Student: The target is a nitroreductase family deazaflavin-dependent oxidoreductase.

Target sequence: MIFLLRSPLHGLWSDSLMLITFKGRKSGKNFTTPVRYIQTDGTVRCFTGSENQWWRNLRGGANVVLRIRGKDRPYKAVAIDTNPEEVKKWLAYYLELFPQDAAYHDIKLNKDKAPLEGDLERASHEAIAVVADLPGGSHGDDD

Starting binder: MDIFDLLLKYGVITNHPFTPDYEEDLKDFLKSKGLKLEDITKKDAEEFVKYMKEKYKKDNKEFE

Here is the predicted structure of the unmutated complex.
Amino acid sequence: MIFLLRSPLHGLWSDSLMLITFKGRKSGKNFTTPVRYIQTDGTVRCFTGSENQWWRNLRGGANVVLRIRGKDRPYKAVAIDTNPEEVKKWLAYYLELFPQDAAYHDIKLNKDKAPLEGDLERASHEAIAVVADLPGGSHGDDD
Amino acid sequence: MDIFDLLLKYGVITNHPFTPDYEEDLKDFLKSKGLKLEDITKKDAEEFVKYMKEKYKKDNKEFE
């Protein structure tokens, strides 16, 4: 049992992936992509490079649909592109959980699988954090 | 089971979103390989993602 939980195949089939569906701000079309995410206290975060311009549709906030563990739910999502310290904090946490994704950010890992600090610092200025929360989480308070 | 469920199952991610037109592209890809959707492997799914990325690489702004 423990052996199966540590296998590379197990990691590929984990509940760490979601679908995000968002509306294009110019076209009105829906776009969907699979991404890896982290979730803390109900808040869902994922990351993309600033060159993958789809995040611009979430600048200033937008409604999205997230499919997490087979269930589609509406979220309010915002792209964080102006706060590299916040991006660095959450990207570092993300890479503790998923060091295999460091290459997407051109981040090298040391022998302990921790990001090299210079690479993490650079990546925090190039990556976009997408932060999503359920609208109903505070629904009764914020009508 | 749709293509997105298969991508999640196989752990295939991409930062290149799919447009609503992806179903026609998927049909073309499957026909070119002589495959049915239910028969695609992880490698086939990775190839499909690569096919979509190459087909639309000049259209980065189209995801707006």
């Amino acid at each position: 049992m423990i052996f199966l939980l540590r296998s590379p195949l197990h990691g590929l089939w984990s509940d760490s992936l979601m679908l995000i569906t968002f509306k294009g701000r110019k076209s009105g079309k829906n776009f969907t992509t699979p991404v890896r995410y982290i979730q803390t206290d109900g808040t869902v975060r994922c990351f993309t490079g600033s060159e993958n311009q789809w995040w611009r549709n979430l600048r200033g906030g937008a409604n999205v649909v997230l499919r997490i563990r087979g269930k589609d739910r509406p979220y309010k999502a915002v792209a964080i592109d102006t706060n590299p310290e916040e991006v660095k904090k959450w990207l570092a946490y993300y890479l503790e959980l998923f060091p295999q994704d460091a290459a997407y950010h051109d981040i090298k890992l040391n022998k302990d699988k921790a990001p090299l600090e210079g690479d993490l610092e650079r990546a925090s200025h190039e990556a976009i954090a997408v932060v999503a929360d359920l609208p109903g989480g505070s629904h009764g308070d914020d009508d | 089971m749709d293509i997105f469920d298969l991508l999640l199952k196989y752990g295939v991610i991409t930062n290149h979103p799919f447009t609503p037109d992806y179903e026609e592209d998927l049909k073309d890809f499957l026909k070119s390989k002589g495959l049915k959707l239910e028969d695609i492997t992880k490698k086939d799914a990775e190839e499909f993602v690569k096919y979509m990325k190459e087909k639309y690489k000049k259209d980065n702004k189209e995801f707006e």

Tutor: All structures and binding changes here are computed predictions, not measurements.

Student: What does the first step, L7A in the binder's first helix, do?

Tutor: It is predicted to bind worse. L7 rests against the target's P34, and with alanine the binder cannot be placed reliably. The shorter side chain probably gives up useful nonpolar contact.

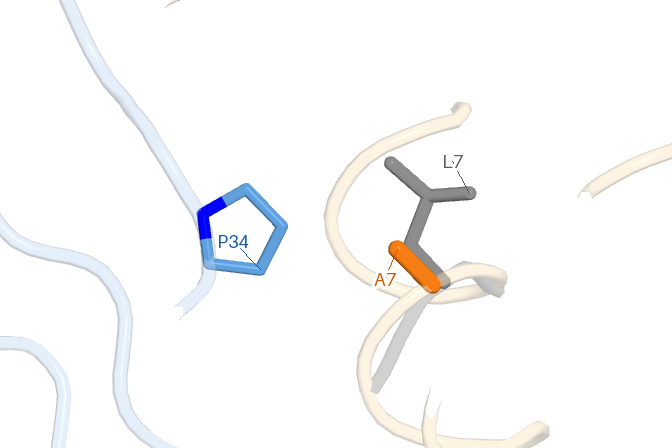
L7A beside target P34, with the old side chain gray, the new one orange and target residues blue. Only one of the repeated predictions is pictured each time, with dashes for its possible hydrogen bonds; a bond that most other predictions lack is treated as absent in the text.

Student: And P20L, in the loop after that helix?

Tutor: Predicted binding is reduced. P20 lies against the target's K29, while the leucine variant has no dependable placement. Leucine may fit this spot poorly, but the contacts don't show why.

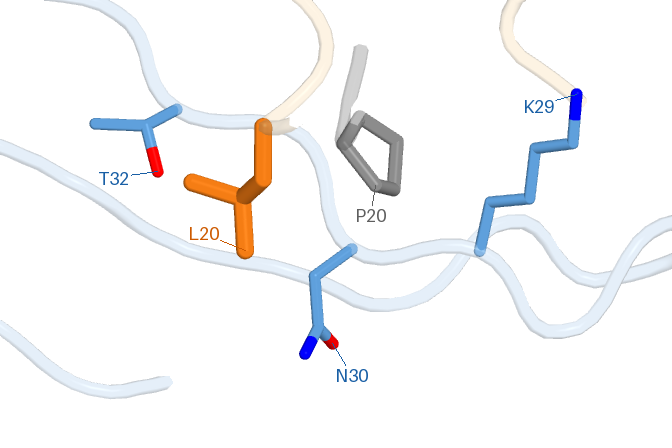
P20L with target K29, N30 and T32.

Student: What about I13L, earlier in that loop?

Tutor: Predicted binding is essentially unchanged. Isoleucine meets the target's L17, P34, V35 and Y104, and leucine keeps all but P34. One hydrophobic side chain seems to stand in for the other, and the starting design remains the parent.

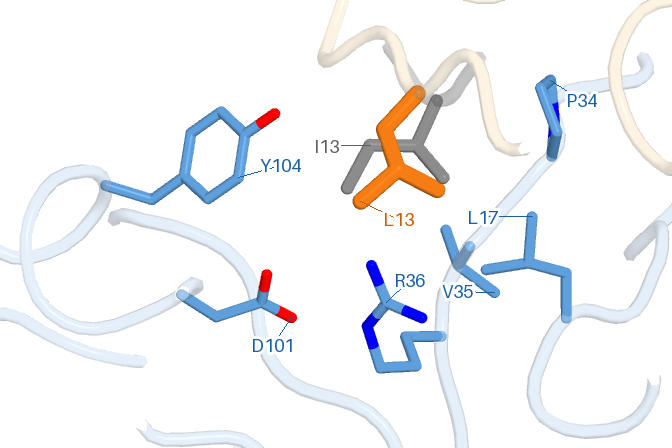
I13L among target L17, P34, V35 and Y104.

Student: How does L8Y/G11I fare?

Tutor: It is a far poorer predicted binder. In the parent, helix residue L8 nestles against the target's L17, M18 and L19, and loop residue G11 grazes target L17. The variant's position is uncertain. Added bulk may crowd this strand, though either mutation could be responsible.

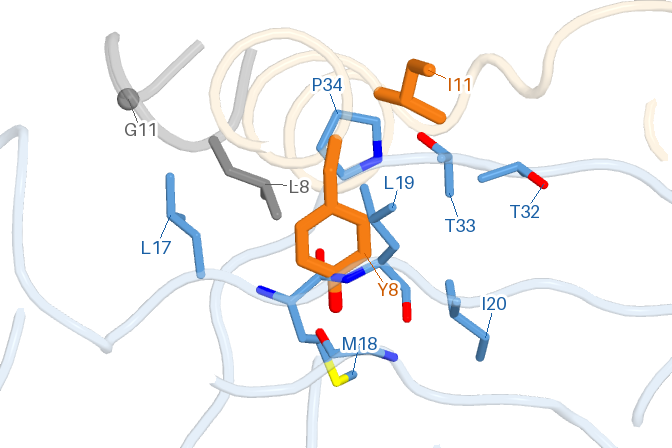
L8Y/G11I laid onto the parent's pose, near target L17, M18 and L19.

Student: And G11N alone?

Tutor: It is predicted to bind about as well as the parent. Asparagine adds a hydrogen bond to the target's R36, but such bonds often gain little because they replace bonds to water. Glycine stays, though it appears not to be essential.

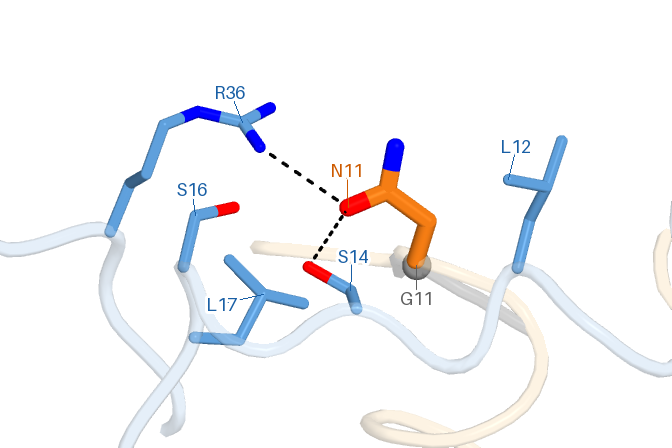
G11N near target L17 and R36.

Student: What happens with I13P?

Tutor: Predicted binding is improved, and this becomes the parent. Proline keeps the contact with target L17 but has fewer partners than isoleucine, while the binder's P17 gains contact with target F31. Proline restricts the backbone, so it may hold the loop in a shape that suits the target.

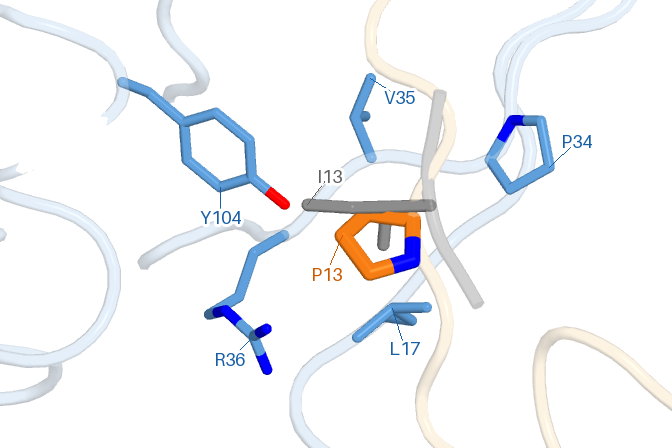
I13P with target L17, P34, V35 and Y104.

Student: What does H16V do in the same loop?

Tutor: It gives a better predicted binder and is carried forward. Histidine touches the target's N52 and W54, whereas valine keeps only N52. Elsewhere, binder N60 gains a hydrogen bond to the backbone of target E51. A compact, branched side chain may let the loop settle more comfortably.

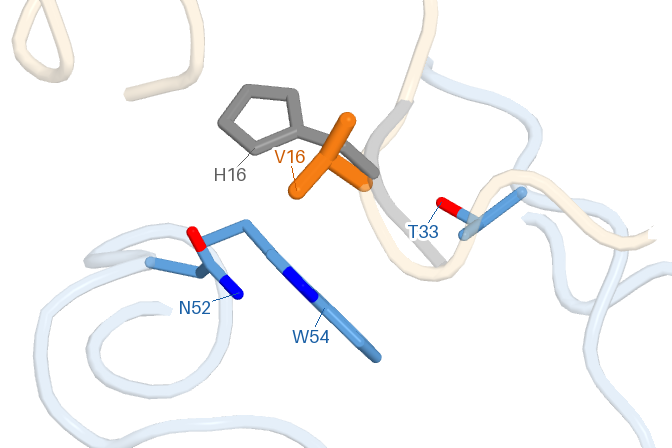
H16V beside target T33, N52 and W54.

Student: And F63S, near the binder's C-terminus?

Tutor: Predicted binding stays about level, so F63 remains. Both residues touch the target's F31 and hydrogen-bond through their backbone to its N57. That bond needs no aromatic ring, which may explain the tolerance.

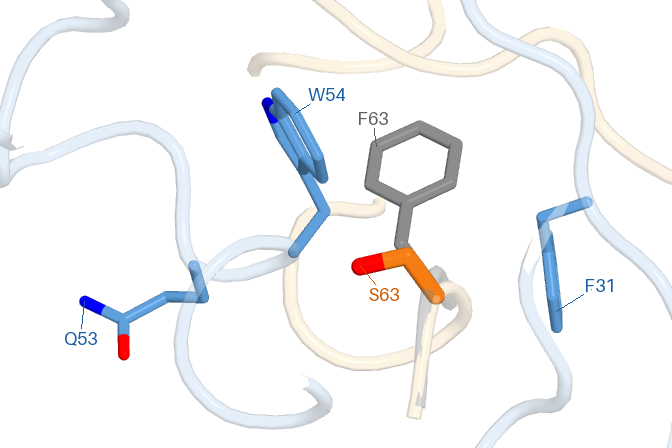
F63S near target F31, Q53 and W54.

Student: What comes of the loop mutations P13Y/D21I?

Tutor: The variant is predicted to bind much worse. Position 13 trades target L17 and Y104 for P34, and position 21, previously without a lasting partner, bonds backbone to backbone with target T32. The binder shifts, gaining a salt bridge from D2 to target R67 and contacts from Y22 to target K29 and F31. However, its T14 and N15 lose their backbone hydrogen bonds with target P34. That pairing seems to outweigh the gains, though neither mutation can be blamed alone.

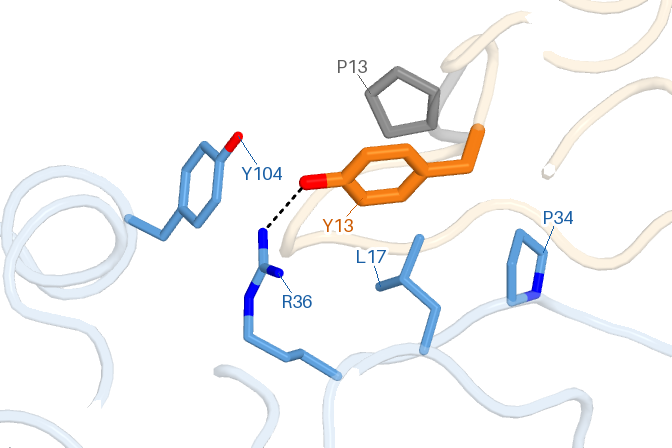
P13Y with the parent laid onto the new pose, near target L17, P34 and Y104.

Student: How about Y10L/T14S?

Tutor: This pair is predicted to bind better, and both are kept. Helix residue Y10 only brushes the target's W13, and leucine makes no persistent contact. In the loop, serine retains threonine's packing and backbone pairing with target P34 but drops its side-chain hydrogen bond. The contacts don't explain the gain or assign it to either mutation.

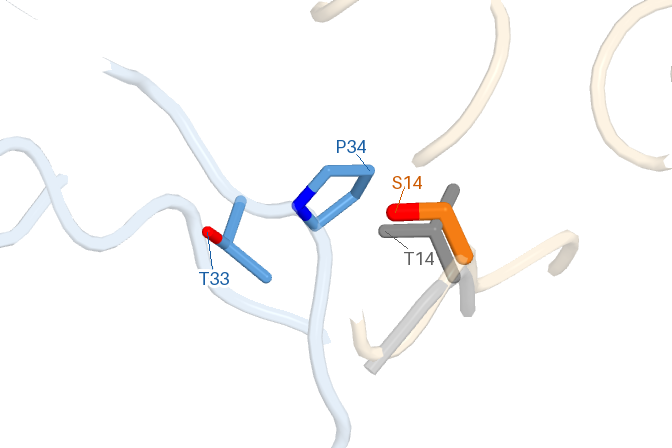
T14S beside target T33 and P34.

Student: What does P20N do?

Tutor: Predicted binding hardly moves, so proline stays. Either residue leans on the target's F31, and binder N60 loses its contacts with target E51 and Q53 at no evident cost. Position 20 therefore seems not to require proline's ring.

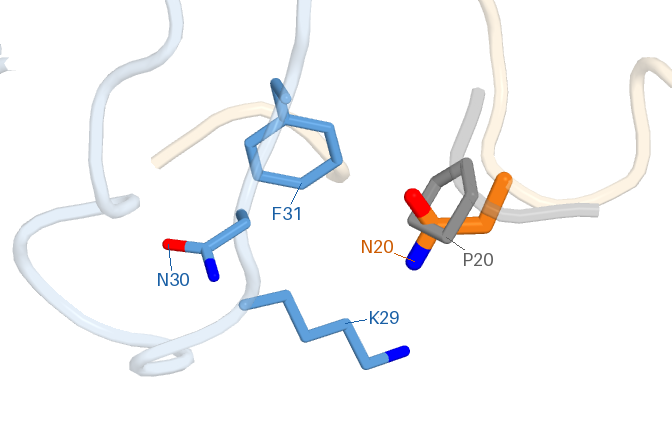
P20N with target K29, N30 and F31.

Student: And F4E, in the first helix?

Tutor: Predicted binding is sharply reduced. F4 covers a patch formed by the target's L19, T32 and P34, and with glutamate no reliable arrangement emerges. A charged carboxylate is costly to bury and probably cannot replace the ring on this largely nonpolar surface.

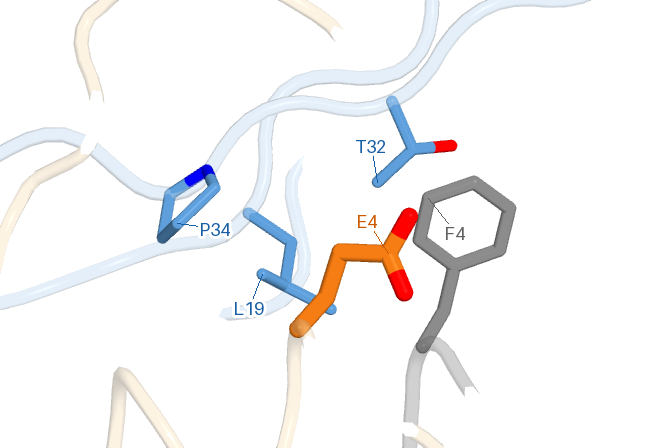
F4E facing target L19, T32 and P34.

Student: What about N60P/F63Y, in the binder's tail?

Tutor: That is a better predicted binder and the new parent. Proline gives up N60's hydrogen bond to the backbone of target E51 and its contact with target Q53. Tyrosine keeps phenylalanine's contacts with target F31 and N57. Proline might steady the tail, but the contacts offer no explanation, and this step doesn't separate the mutations.

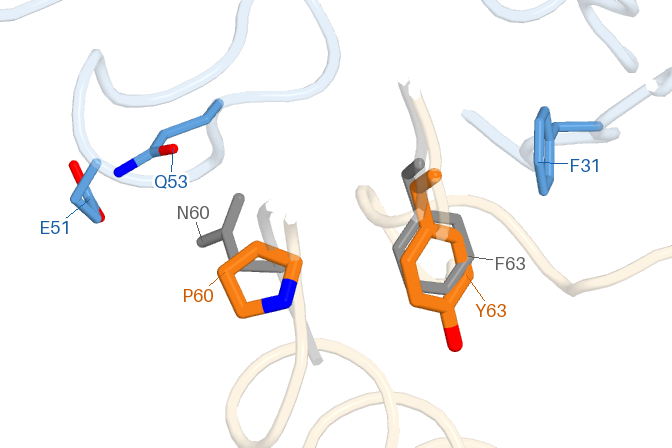
N60P/F63Y near target F31, E51 and Q53.

Student: How does K9N/V16H turn out?

Tutor: It is predicted to bind worse. Helix residue K9 skims the target's H10 and S14, while asparagine has no steady partner. Both residues at 16 make only glancing contacts, but binder N15 loses its backbone bond to target W54, and binder P20 loses target K29. Restoring histidine plausibly undoes the earlier gain, although K9N may contribute.

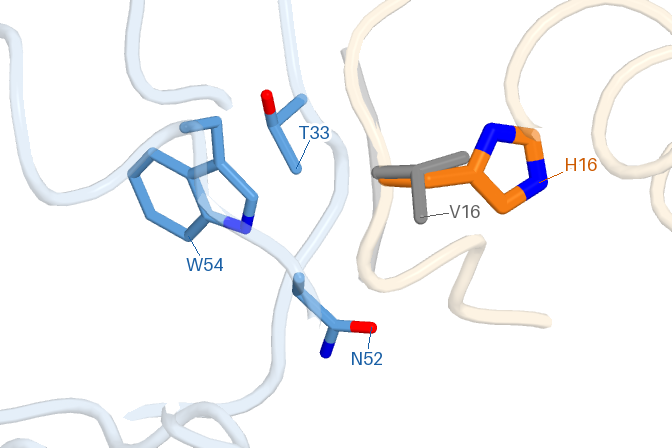
V16H beside target T33, N52 and W54.

Student: And L7I/S14H?

Tutor: Predicted binding falls steeply. Isoleucine sits more firmly on target P34 than leucine does. Histidine reaches target V35 and bonds to the backbone of P34, but serine's backbone-to-backbone bond is gone. Binder N15 also loses its pairing with P34, and binder P13 leaves target L17. A larger residue at 14 may displace the loop, though L7I could share the blame.

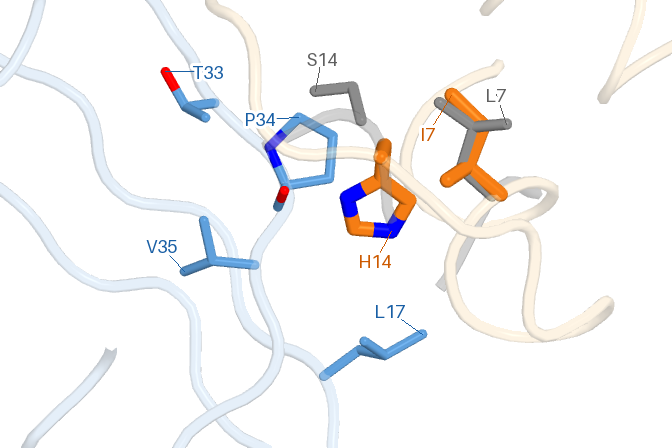
L7I/S14H with target L17, T33, P34 and V35.

Student: What is the result of K9Y/N15I?

Tutor: It makes a poorer predicted binder. Tyrosine finds no regular contact in place of lysine's faint ones. Isoleucine keeps the backbone bond to target W54, adds one to T48 and touches Y104, but loses N15's backbone pairing with target P34. That exchange may be unfavorable.

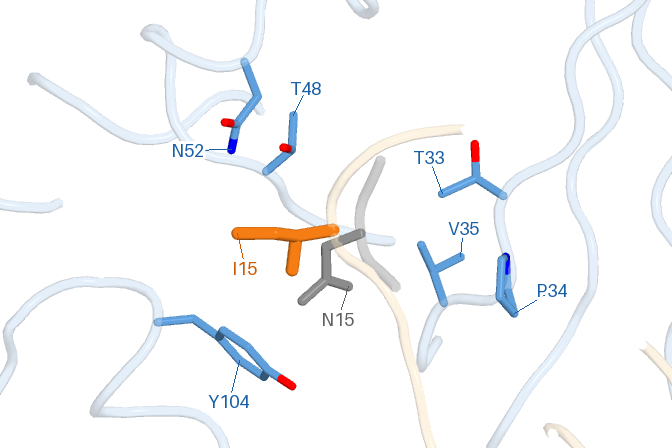
N15I among target P34, T48 and Y104.

Student: What does S14Y do by itself?

Tutor: It is predicted to bind far worse. Tyrosine preserves serine's contacts with target P34, and both it and binder V16 gain backbone bonds to target T33. Yet binder P13 again leaves target L17, and binder N15 loses its bond with P34. The same losses accompany histidine, suggesting that bulk at 14 pushes its neighbors out of place.

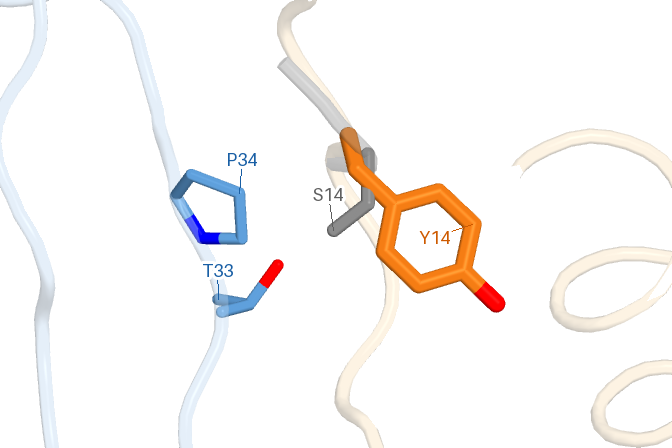
S14Y beside target T33 and P34.

Student: And N15M?

Tutor: Predicted binding is reduced. Like isoleucine, methionine touches target Y104 and makes backbone bonds to T48 and W54, while forfeiting asparagine's pairing with target P34. Here there is no second mutation, which supports the idea that a hydrophobic side chain at 15 draws the backbone away from that partner.

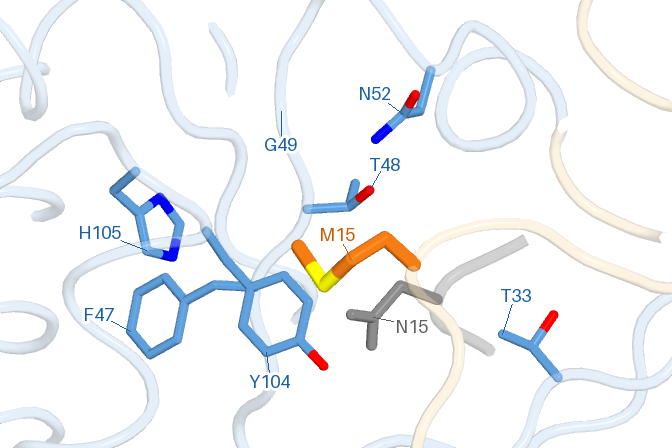
N15M near target T48, N52 and Y104.

Student: What about L10P/P20A?

Tutor: It is a much poorer predicted binder. The parent's L10 lightly touches target W13, and its P20 rests on target K29 and F31. The variant cannot be positioned with any certainty. Proline may distort the first helix, and alanine may weaken the loop's contacts, but their effects can't be separated.

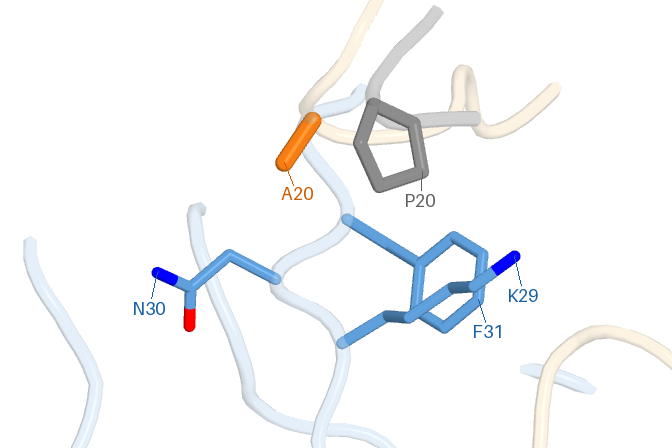
P20A with target K29, N30 and F31.

Student: Which design comes out best overall?

Tutor: The one carrying Y10L/I13P/T14S/H16V/N60P/F63Y. It is predicted to bind far better than the start, and its interface is modelled with confidence.

Final binder: MDIFDLLLKLGVPSNVPFTPDYEEDLKDFLKSKGLKLEDITKKDAEEFVKYMKEKYKKDPKEYE

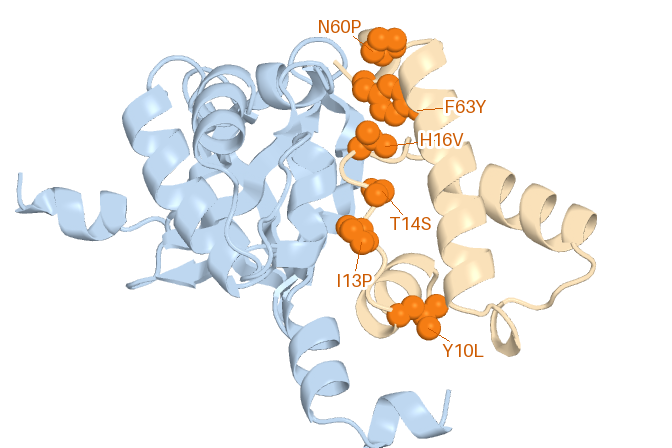
The final complex, with the target pale blue, the binder pale orange and side chains that differ from the start as orange spheres.

Student: So what does this target want from a binder?

Tutor: The predictions favor a hydrophobic helix face, with F4 on target L19, T32 and P34, and L8 on target L17, M18 and L19. Beside them, the binder's acidic D5 pairs with target R67.

In the binder's loop, they favor proline at 13, a small residue at 14, asparagine at 15 and valine over histidine at 16. Backbone hydrogen bonds appear central, joining S14 and N15 to target P34, and F18 to target T32. Binder P17 meets the target's aromatic F22 and W54, while position 20, beside target F31, accepts proline or asparagine.

Farther along, binder Y56 bonds to the backbone of target Q53 and W54, and E64 forms salt bridges with target R25 and K26, though no step tests either. Position 63 appears tolerant.

The predictions argue against glutamate at 4, alanine at 7, bulky rings at 14, hydrophobic replacements at 15 and leucine at 20. Above all, they disfavor gaining contacts at the expense of the loop's backbone pairing with target P34.